# Substitutions in a nanobody against a Roadblock/LAMTOR2 domain-containing protein

The target was a Roadblock/LAMTOR2 domain-containing protein.

Target sequence: MRETLIDFNDRLKRGVERVPGAVGGSLVGLDGIEIASYDTGEIDTAVMDAELASALSSALRSSNGMGAGRVQELILTSDGMTAVARTIGSEFFVCVLLRGDYSLGLARIEALRMGKEFEDSLI

Starting nanobody, numbered sequentially: EVQLQASGGGLVQAGGSLRLSCAASRSLSDFLRTGWYRQAPGKQRELVASITSDGTTTYPDSVKGRFAISRDNAENTVYLQMNSLKPEDTAVYYCNTIAKNSYGFWGQGTQVTVSS

In silico complex, binder last:
Amino acid sequence: MRETLIDFNDRLKRGVERVPGAVGGSLVGLDGIEIASYDTGEIDTAVMDAELASALSSALRSSNGMGAGRVQELILTSDGMTAVARTIGSEFFVCVLLRGDYSLGLARIEALRMGKEFEDSLI
Amino acid sequence: EVQLQASGGGLVQAGGSLRLSCAASRSLSDFLRTGWYRQAPGKQRELVASITSDGTTTYPDSVKGRFAISRDNAENTVYLQMNSLKPEDTAVYYCNTIAKNSYGFWGQGTQVTVSS
Repeated sequence: MRETLIDFNDRLKRGVERVPGAVGGSLVGLDGIEIASYDTGEIDTAVMDAELASALSSALRSSNGMGAGRVQELILTSDGMTAVARTIGSEFFVCVLLRGDYSLGLARIEALRMGKEFEDSLI
Repeated sequence: EVQLQASGGGLVQAGGSLRLSCAASRSLSDFLRTGWYRQAPGKQRELVASITSDGTTTYPDSVKGRFAISRDNAENTVYLQMNSLKPEDTAVYYCNTIAKNSYGFWGQGTQVTVSS
């Protein structure tokens, strides 16, 4: 039986701990405002969150211009890090940050799960 | 715990103006974001304006240029100035706040009716 209020920071911590290679996670507005976060001490989530919000906003405009509908997920794979961002409604996203040997599949699944949970709490 | 009181709704002719108020029980600096939403019968609730703690405002295209959100820190009140109102703006308007690491808080709605 479940009725517990969600602590967003704690939920992000549990999500990061479940995903091999995850070093951080955040719940962020598309305006770049970080609502909650967790990291392993290796990364500054606030900087990453602002840059991801900018990238996702650009992707949303591009997808709209292509007639492809609303972006659901953005994945950026770089030399030093991979970010998985999943949209939540029209105003937010959740992300998982990955380094080293990581499981992209589990990261995508966990971002989806957290996104649904956070949406129920935010809206 | 946050309490929000929305007011200022009413009946207005198309082309007219209304100003909605949302009084908060805490300092507005405690919130990351305050917003106004509306819900017409049979439709989903939609964002019509938001303002962040640093003053950044956001509007959907449907109201951009007609609606303006602002705040008065001394009165802990956020306003929605609605100009050039259309019958399509008829809805119940709600205010909401988001604080760090917390779910959203909602006020009771105020009815806005725009007659043609």

All the structures and binding effects we will discuss were computed, not measured.

## K100Y and Y103L

As a result of K100Y and Y103L, both in the binder's CDR3, much predicted affinity was lost against our first baseline, the starting design. K100 had only grazed target E34 and I35, while Y103 had rested against target L5 and S121. The variant could not be placed reliably, and either substitution might have been responsible.

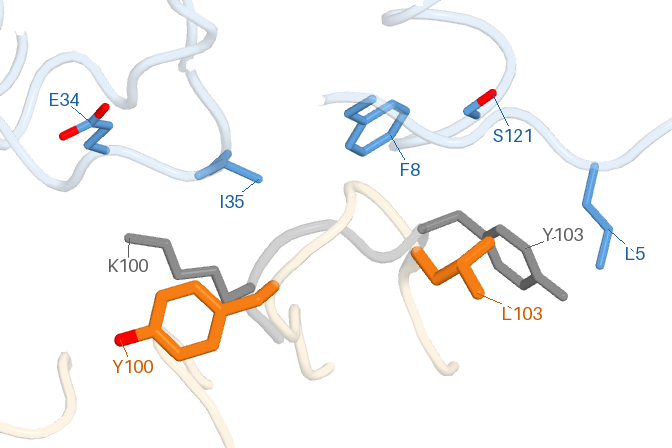
K100Y and Y103L, overlaid on the earlier pose near target L5, E34, I35 and S121, with old side chains gray, new ones orange and target residues blue. Each close-up shows one of several predicted models, with close polar atoms joined by dashes; some don't hold up in repeat predictions, and the text doesn't count them.

## S102K

S102K is worth a look, because it impaired predicted binding. This CDR3 serine had lightly brushed target F8 and L122. With a long, charged lysine there, no dependable complex emerged, and those faint contacts did not explain why.

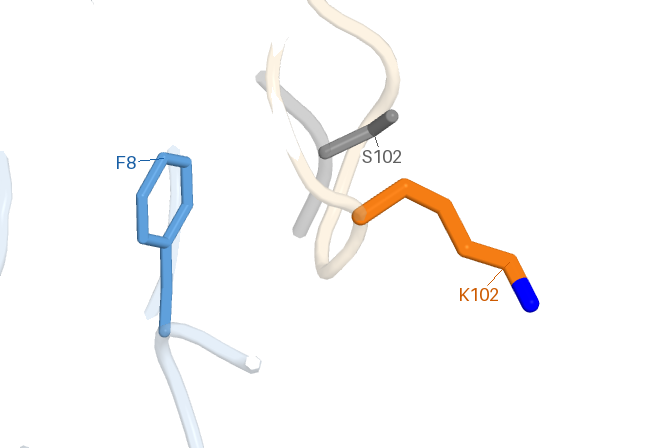
S102K beside target F8.

## A99V and G104F

The binder's CDR3 was next altered by A99V and G104F, and its modelled grip loosened. A99 had sat just within reach of target I35, and G104 of target S121 and L122. Both side chains grew, so crowding was plausible, but the uncertain pose could not show where.

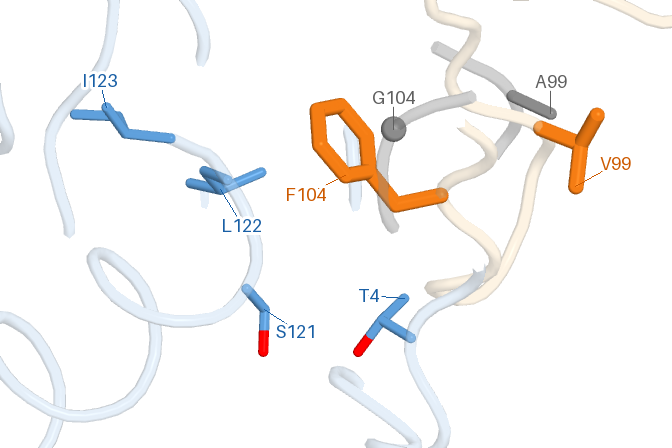
A99V and G104F, with target T4, S121, L122 and I123.

## G104A

Under G104A alone, predicted affinity went up, giving us a new baseline. The alanine kept glycine's light touch on target S121 and L122 and extended it to T4, L5 and F8. Binder Y103 gained contact with target I6 and D7, and binder W106 hydrogen-bonded to the target's S121 backbone.

Alanine restricts a backbone more than glycine, so it may have steadied the loop. The gain came even though binder R33 lost its salt bridge to target E91, and binder L32 and I98 left target I33 and I35, respectively.

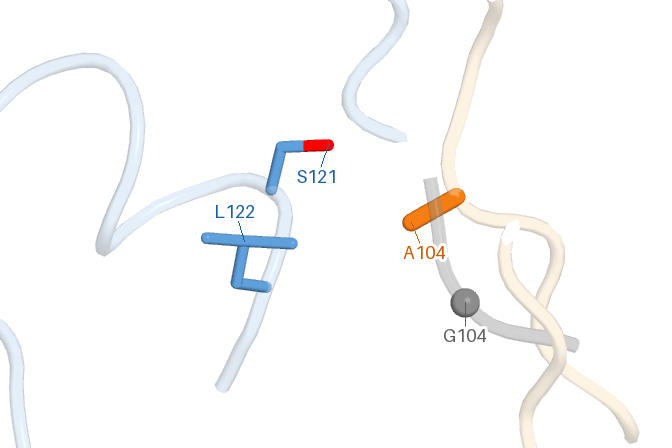
G104A beside target S121 and L122.

## L32I and Y103A

The variant with L32I and Y103A had higher predicted affinity than the baseline, and replaced it. In CDR1, leucine had touched target I35, whereas isoleucine also reached the neighbouring hydrophobic I33. In CDR3, trading tyrosine for alanine gave up target L5, I6 and D7 for S121.

Binder R33 recovered its bridge to target E91 and binder I98 returned to target I35, while binder I98 and W106 lost their hold around target S121 and L122. Neither substitution could take sole credit, but the aromatic ring was evidently dispensable here.

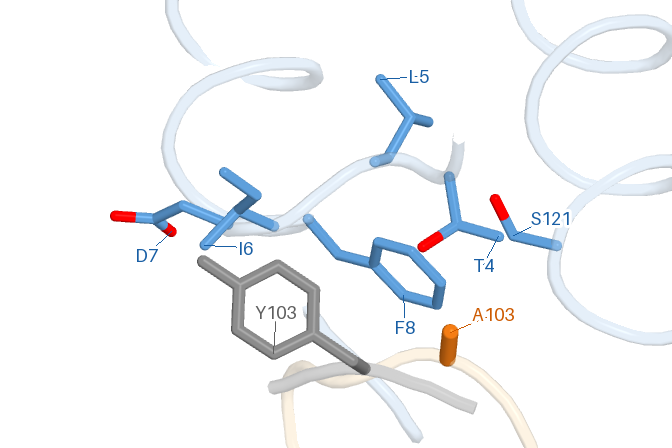
Y103A among target L5, I6, D7 and S121.

## I32M and N96Y

With I32M and N96Y, a great deal of predicted affinity was lost. Binder I32 had nestled against target I33 and I35, and N96, in CDR3, had skimmed target L122. A flexible methionine or a bulky tyrosine may have fitted poorly, but no trustworthy pose distinguished those possibilities.

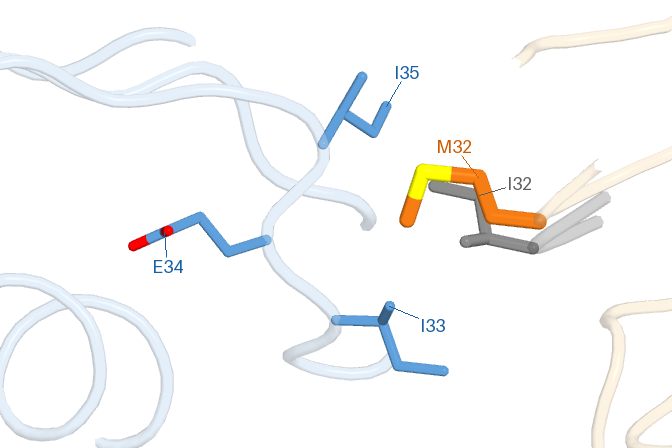
I32M beside target I33, E34 and I35.

## S102M

S102M deserves a look, since it weakened computed binding. Methionine made only the same glancing contact with target F8 as serine, while binder R33 lost its packing against target E91. The extra hydrophobic surface apparently found nothing useful to cover.

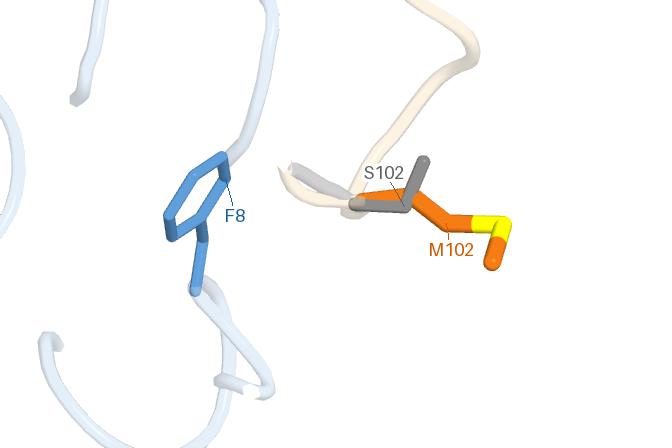
S102M next to target F8.

## R33H

When the binder was altered by R33H, its predicted grip loosened sharply. This CDR1 arginine had formed salt bridges with target D31 and E91 and lain against E91 and F92. Histidine is shorter and mostly neutral, so it probably could not serve this acidic patch, and the variant had no reliable placement.

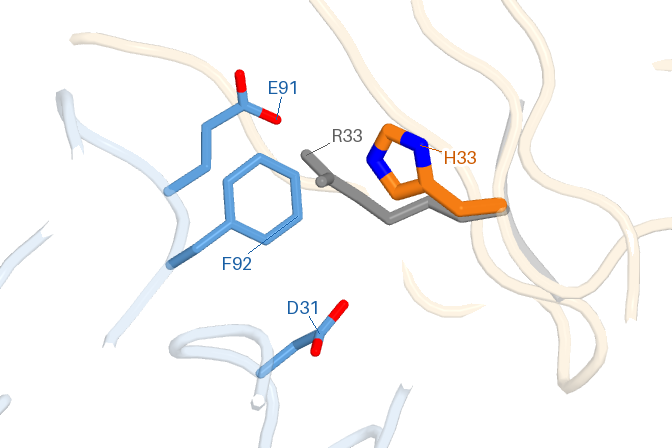
R33H, overlaid on the earlier pose near target D31, E91 and F92.

## N101H

Under N101H, in CDR3, predicted affinity fell steeply. Asparagine had hydrogen-bonded to target D7 and the backbones of F8 and N9, while its own backbone paired with target I35. Histidine kept that pairing and bonded to N9, but lost the other bonds.

Binder I32 and R33 also let go of target I33 and E91, respectively, although binder I98 gained target L122. The ring seemed a poor replacement for a compact amide that both donates and accepts hydrogen bonds.

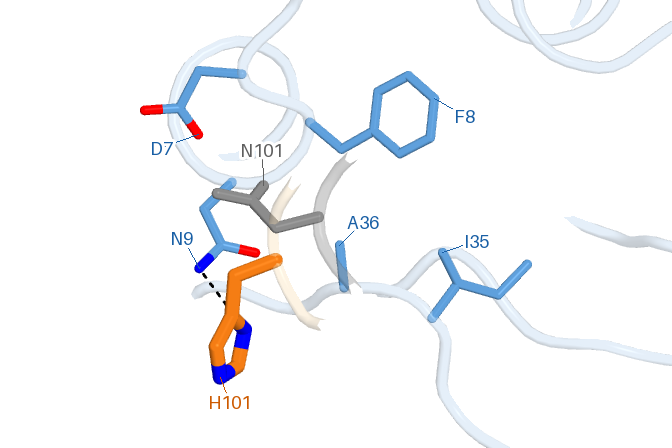
N101H among target D7, F8, N9 and I35.

## K100R and S102F

The variant carrying K100R and S102F had far lower predicted affinity than the baseline. By now binder K100 had a salt bridge to target E34, while S102 still just brushed target F8. Arginine preserved the charge but changed its shape, and phenylalanine added bulk. With the pose unresolved, the cause stayed open.

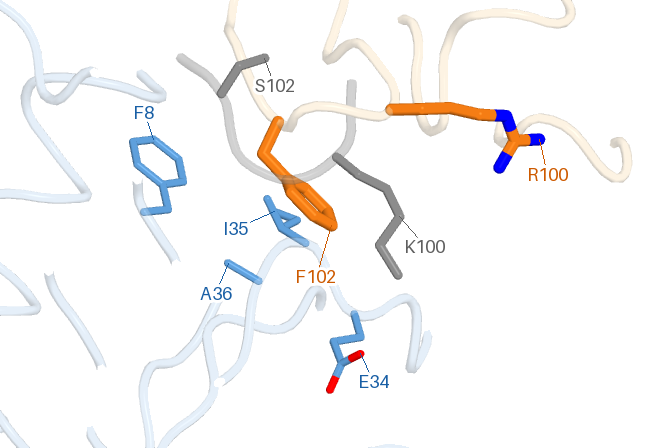
K100R and S102F, overlaid on the earlier pose near target F8, E34 and I35.

## R33M

As a result of R33M, the binder lost much of its expected affinity. Methionine could in principle mimic arginine's packing against target E91 and F92, but not its salt bridges to D31 and E91. No convincing complex was found, suggesting that a long side chain without charge was insufficient.

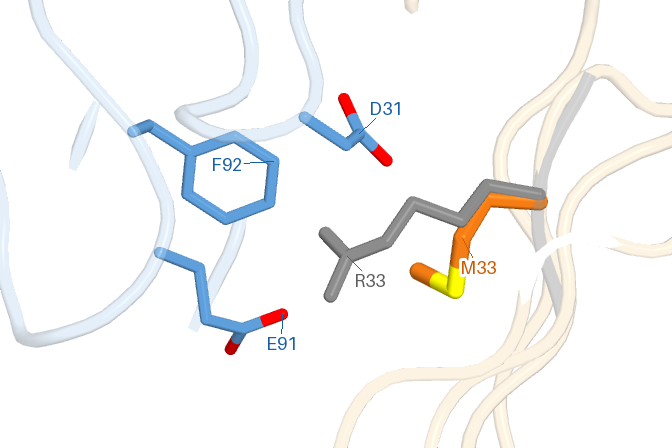
R33M, overlaid on the earlier pose near target D31, E91 and F92.

## R33N and N101M

R33N with N101M merits a look, because the pair severely impaired predicted binding. It removed both the binder's charge facing target D31 and E91 and its amide facing target D7, F8 and N9. Either loss could have left the complex as poorly defined as it was.

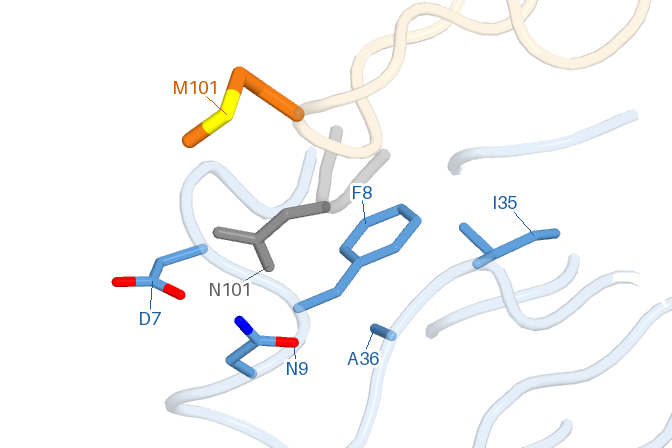
N101M, overlaid on the earlier pose near target D7, F8, N9 and I35.

## T52I and S102K

The binder was then altered by T52I and S102K. Its modelled grip tightened greatly, and this became the baseline. In CDR2, isoleucine kept threonine's contact with target I33, offering it a more hydrophobic partner. Where serine had only grazed target F8, binder K102 made a backbone-to-backbone hydrogen bond with it.

Binder N101 added backbone pairing with target F8 and N9, and framework R45 reached target I123. Meanwhile, binder I32 left target I33 and binder R33 left target E91. Remember that S102K alone had hurt an earlier baseline. Its effect may have depended on its surroundings, or T52I may have outweighed it, but T52I was never tried alone.

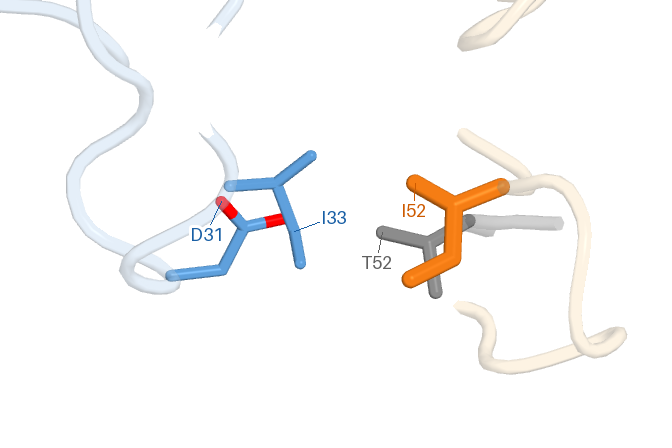
T52I beside target D31 and I33.

## R33Y and N101H

Under R33Y and N101H, predicted affinity dropped a long way. Binder R33 had still bridged to target D31 and leaned on F92. Binder N101 had paired with the target backbone at F8, N9 and I35, touched N9 and A36, and bonded to the S37 backbone. Two rings replaced this charge and amide, and no credible pose remained, echoing the earlier losses at both positions.

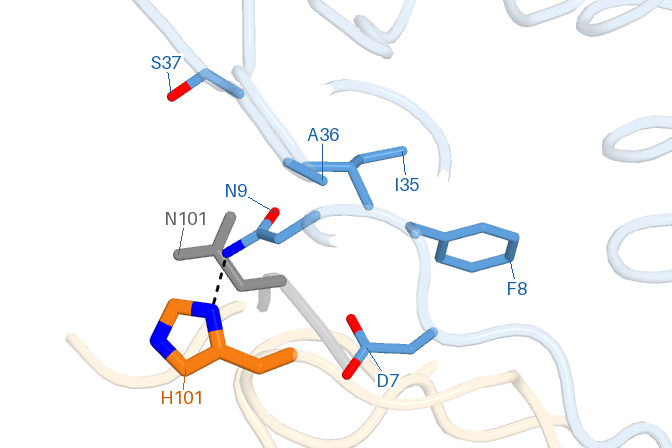
N101H among target F8, N9, I35, A36 and S37.

## N101A and A104V

The N101A and A104V variant was predicted to bind far more weakly than the baseline. Alanine removed the binder's amide near target N9 and S37, while valine added branching where A104 had lightly met target F8, S121 and L122. The pose was uncertain, so lost bonding and crowding could not be separated.

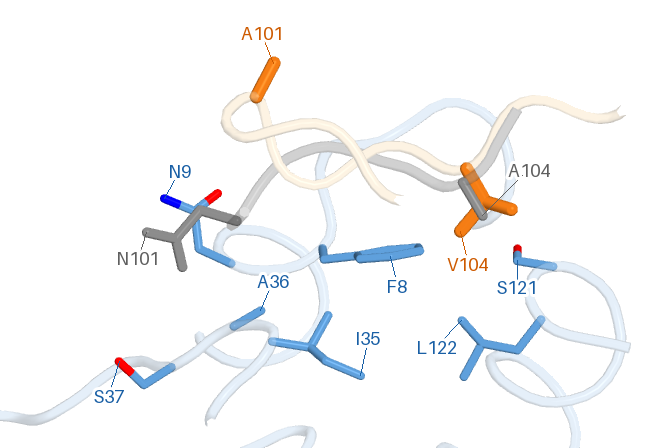
N101A and A104V, overlaid on the earlier pose near target F8, N9, S37, S121 and L122.

## N101T

Following N101T, much predicted affinity was lost. Threonine held no consistent target contact, not even asparagine's backbone bonds to target F8, N9 and I35. Binder K102 instead bonded to the target's I35 backbone, binder I98 gained target L122, and binder I32 lost target I35. The loop seemed to have shifted, suggesting that asparagine's shape had helped position the main chain.

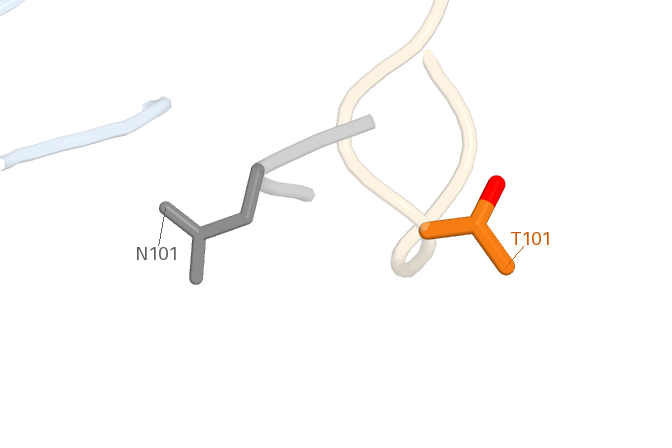
N101T, with the old binder overlaid on the new pose and no target residue near enough to draw.

## What this target wants from a binder

The best design carried L32I, T52I, S102K, Y103A and G104A. It was predicted to bind far better than the start, with a confidently modelled interface.

Final sequence: EVQLQASGGGLVQAGGSLRLSCAASRSLSDFIRTGWYRQAPGKQRELVASIISDGTTTYPDSVKGRFAISRDNAENTVYLQMNSLKPEDTAVYYCNTIAKNKAAFWGQGTQVTVSS

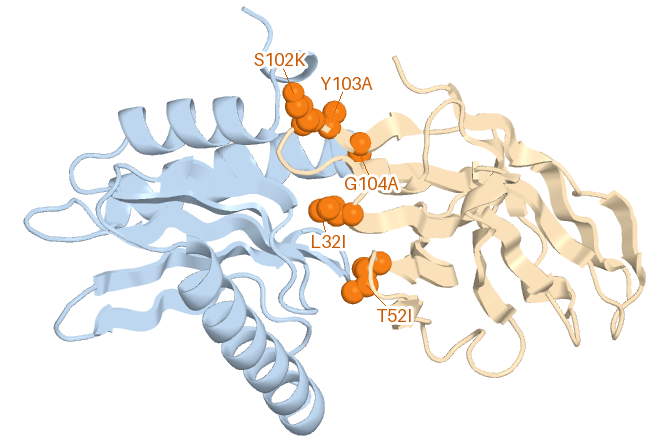
The final complex, with the target pale blue, the binder pale orange and side chains that differ from the start as orange spheres.

The predictions favored asparagine at binder position 101, within a CDR3 stretch bonded to the target backbone at F8, N9 and I35. They also favored arginine at binder position 33, beside target D31 and F92. Its bridge to target E91 was expendable, but every replacement of R33 or N101 did much worse.

Around these anchors, the favored design covered target I33, I35 and F92 with hydrophobic isoleucines at binder positions 32, 52 and 98. The framework contributed too, though it was never varied: Y37 and L47 met target E91, while R45 and W106 engaged the target's C-terminal end.

Alanine was favored at binder position 104, and accepted at 103 alongside L32I. Lysine at 102 succeeded only with T52I in a later background. The predictions argued against methionine at 102 and gave no support to larger side chains at 96, 99, 100 or 104, although those were tried only in pairs.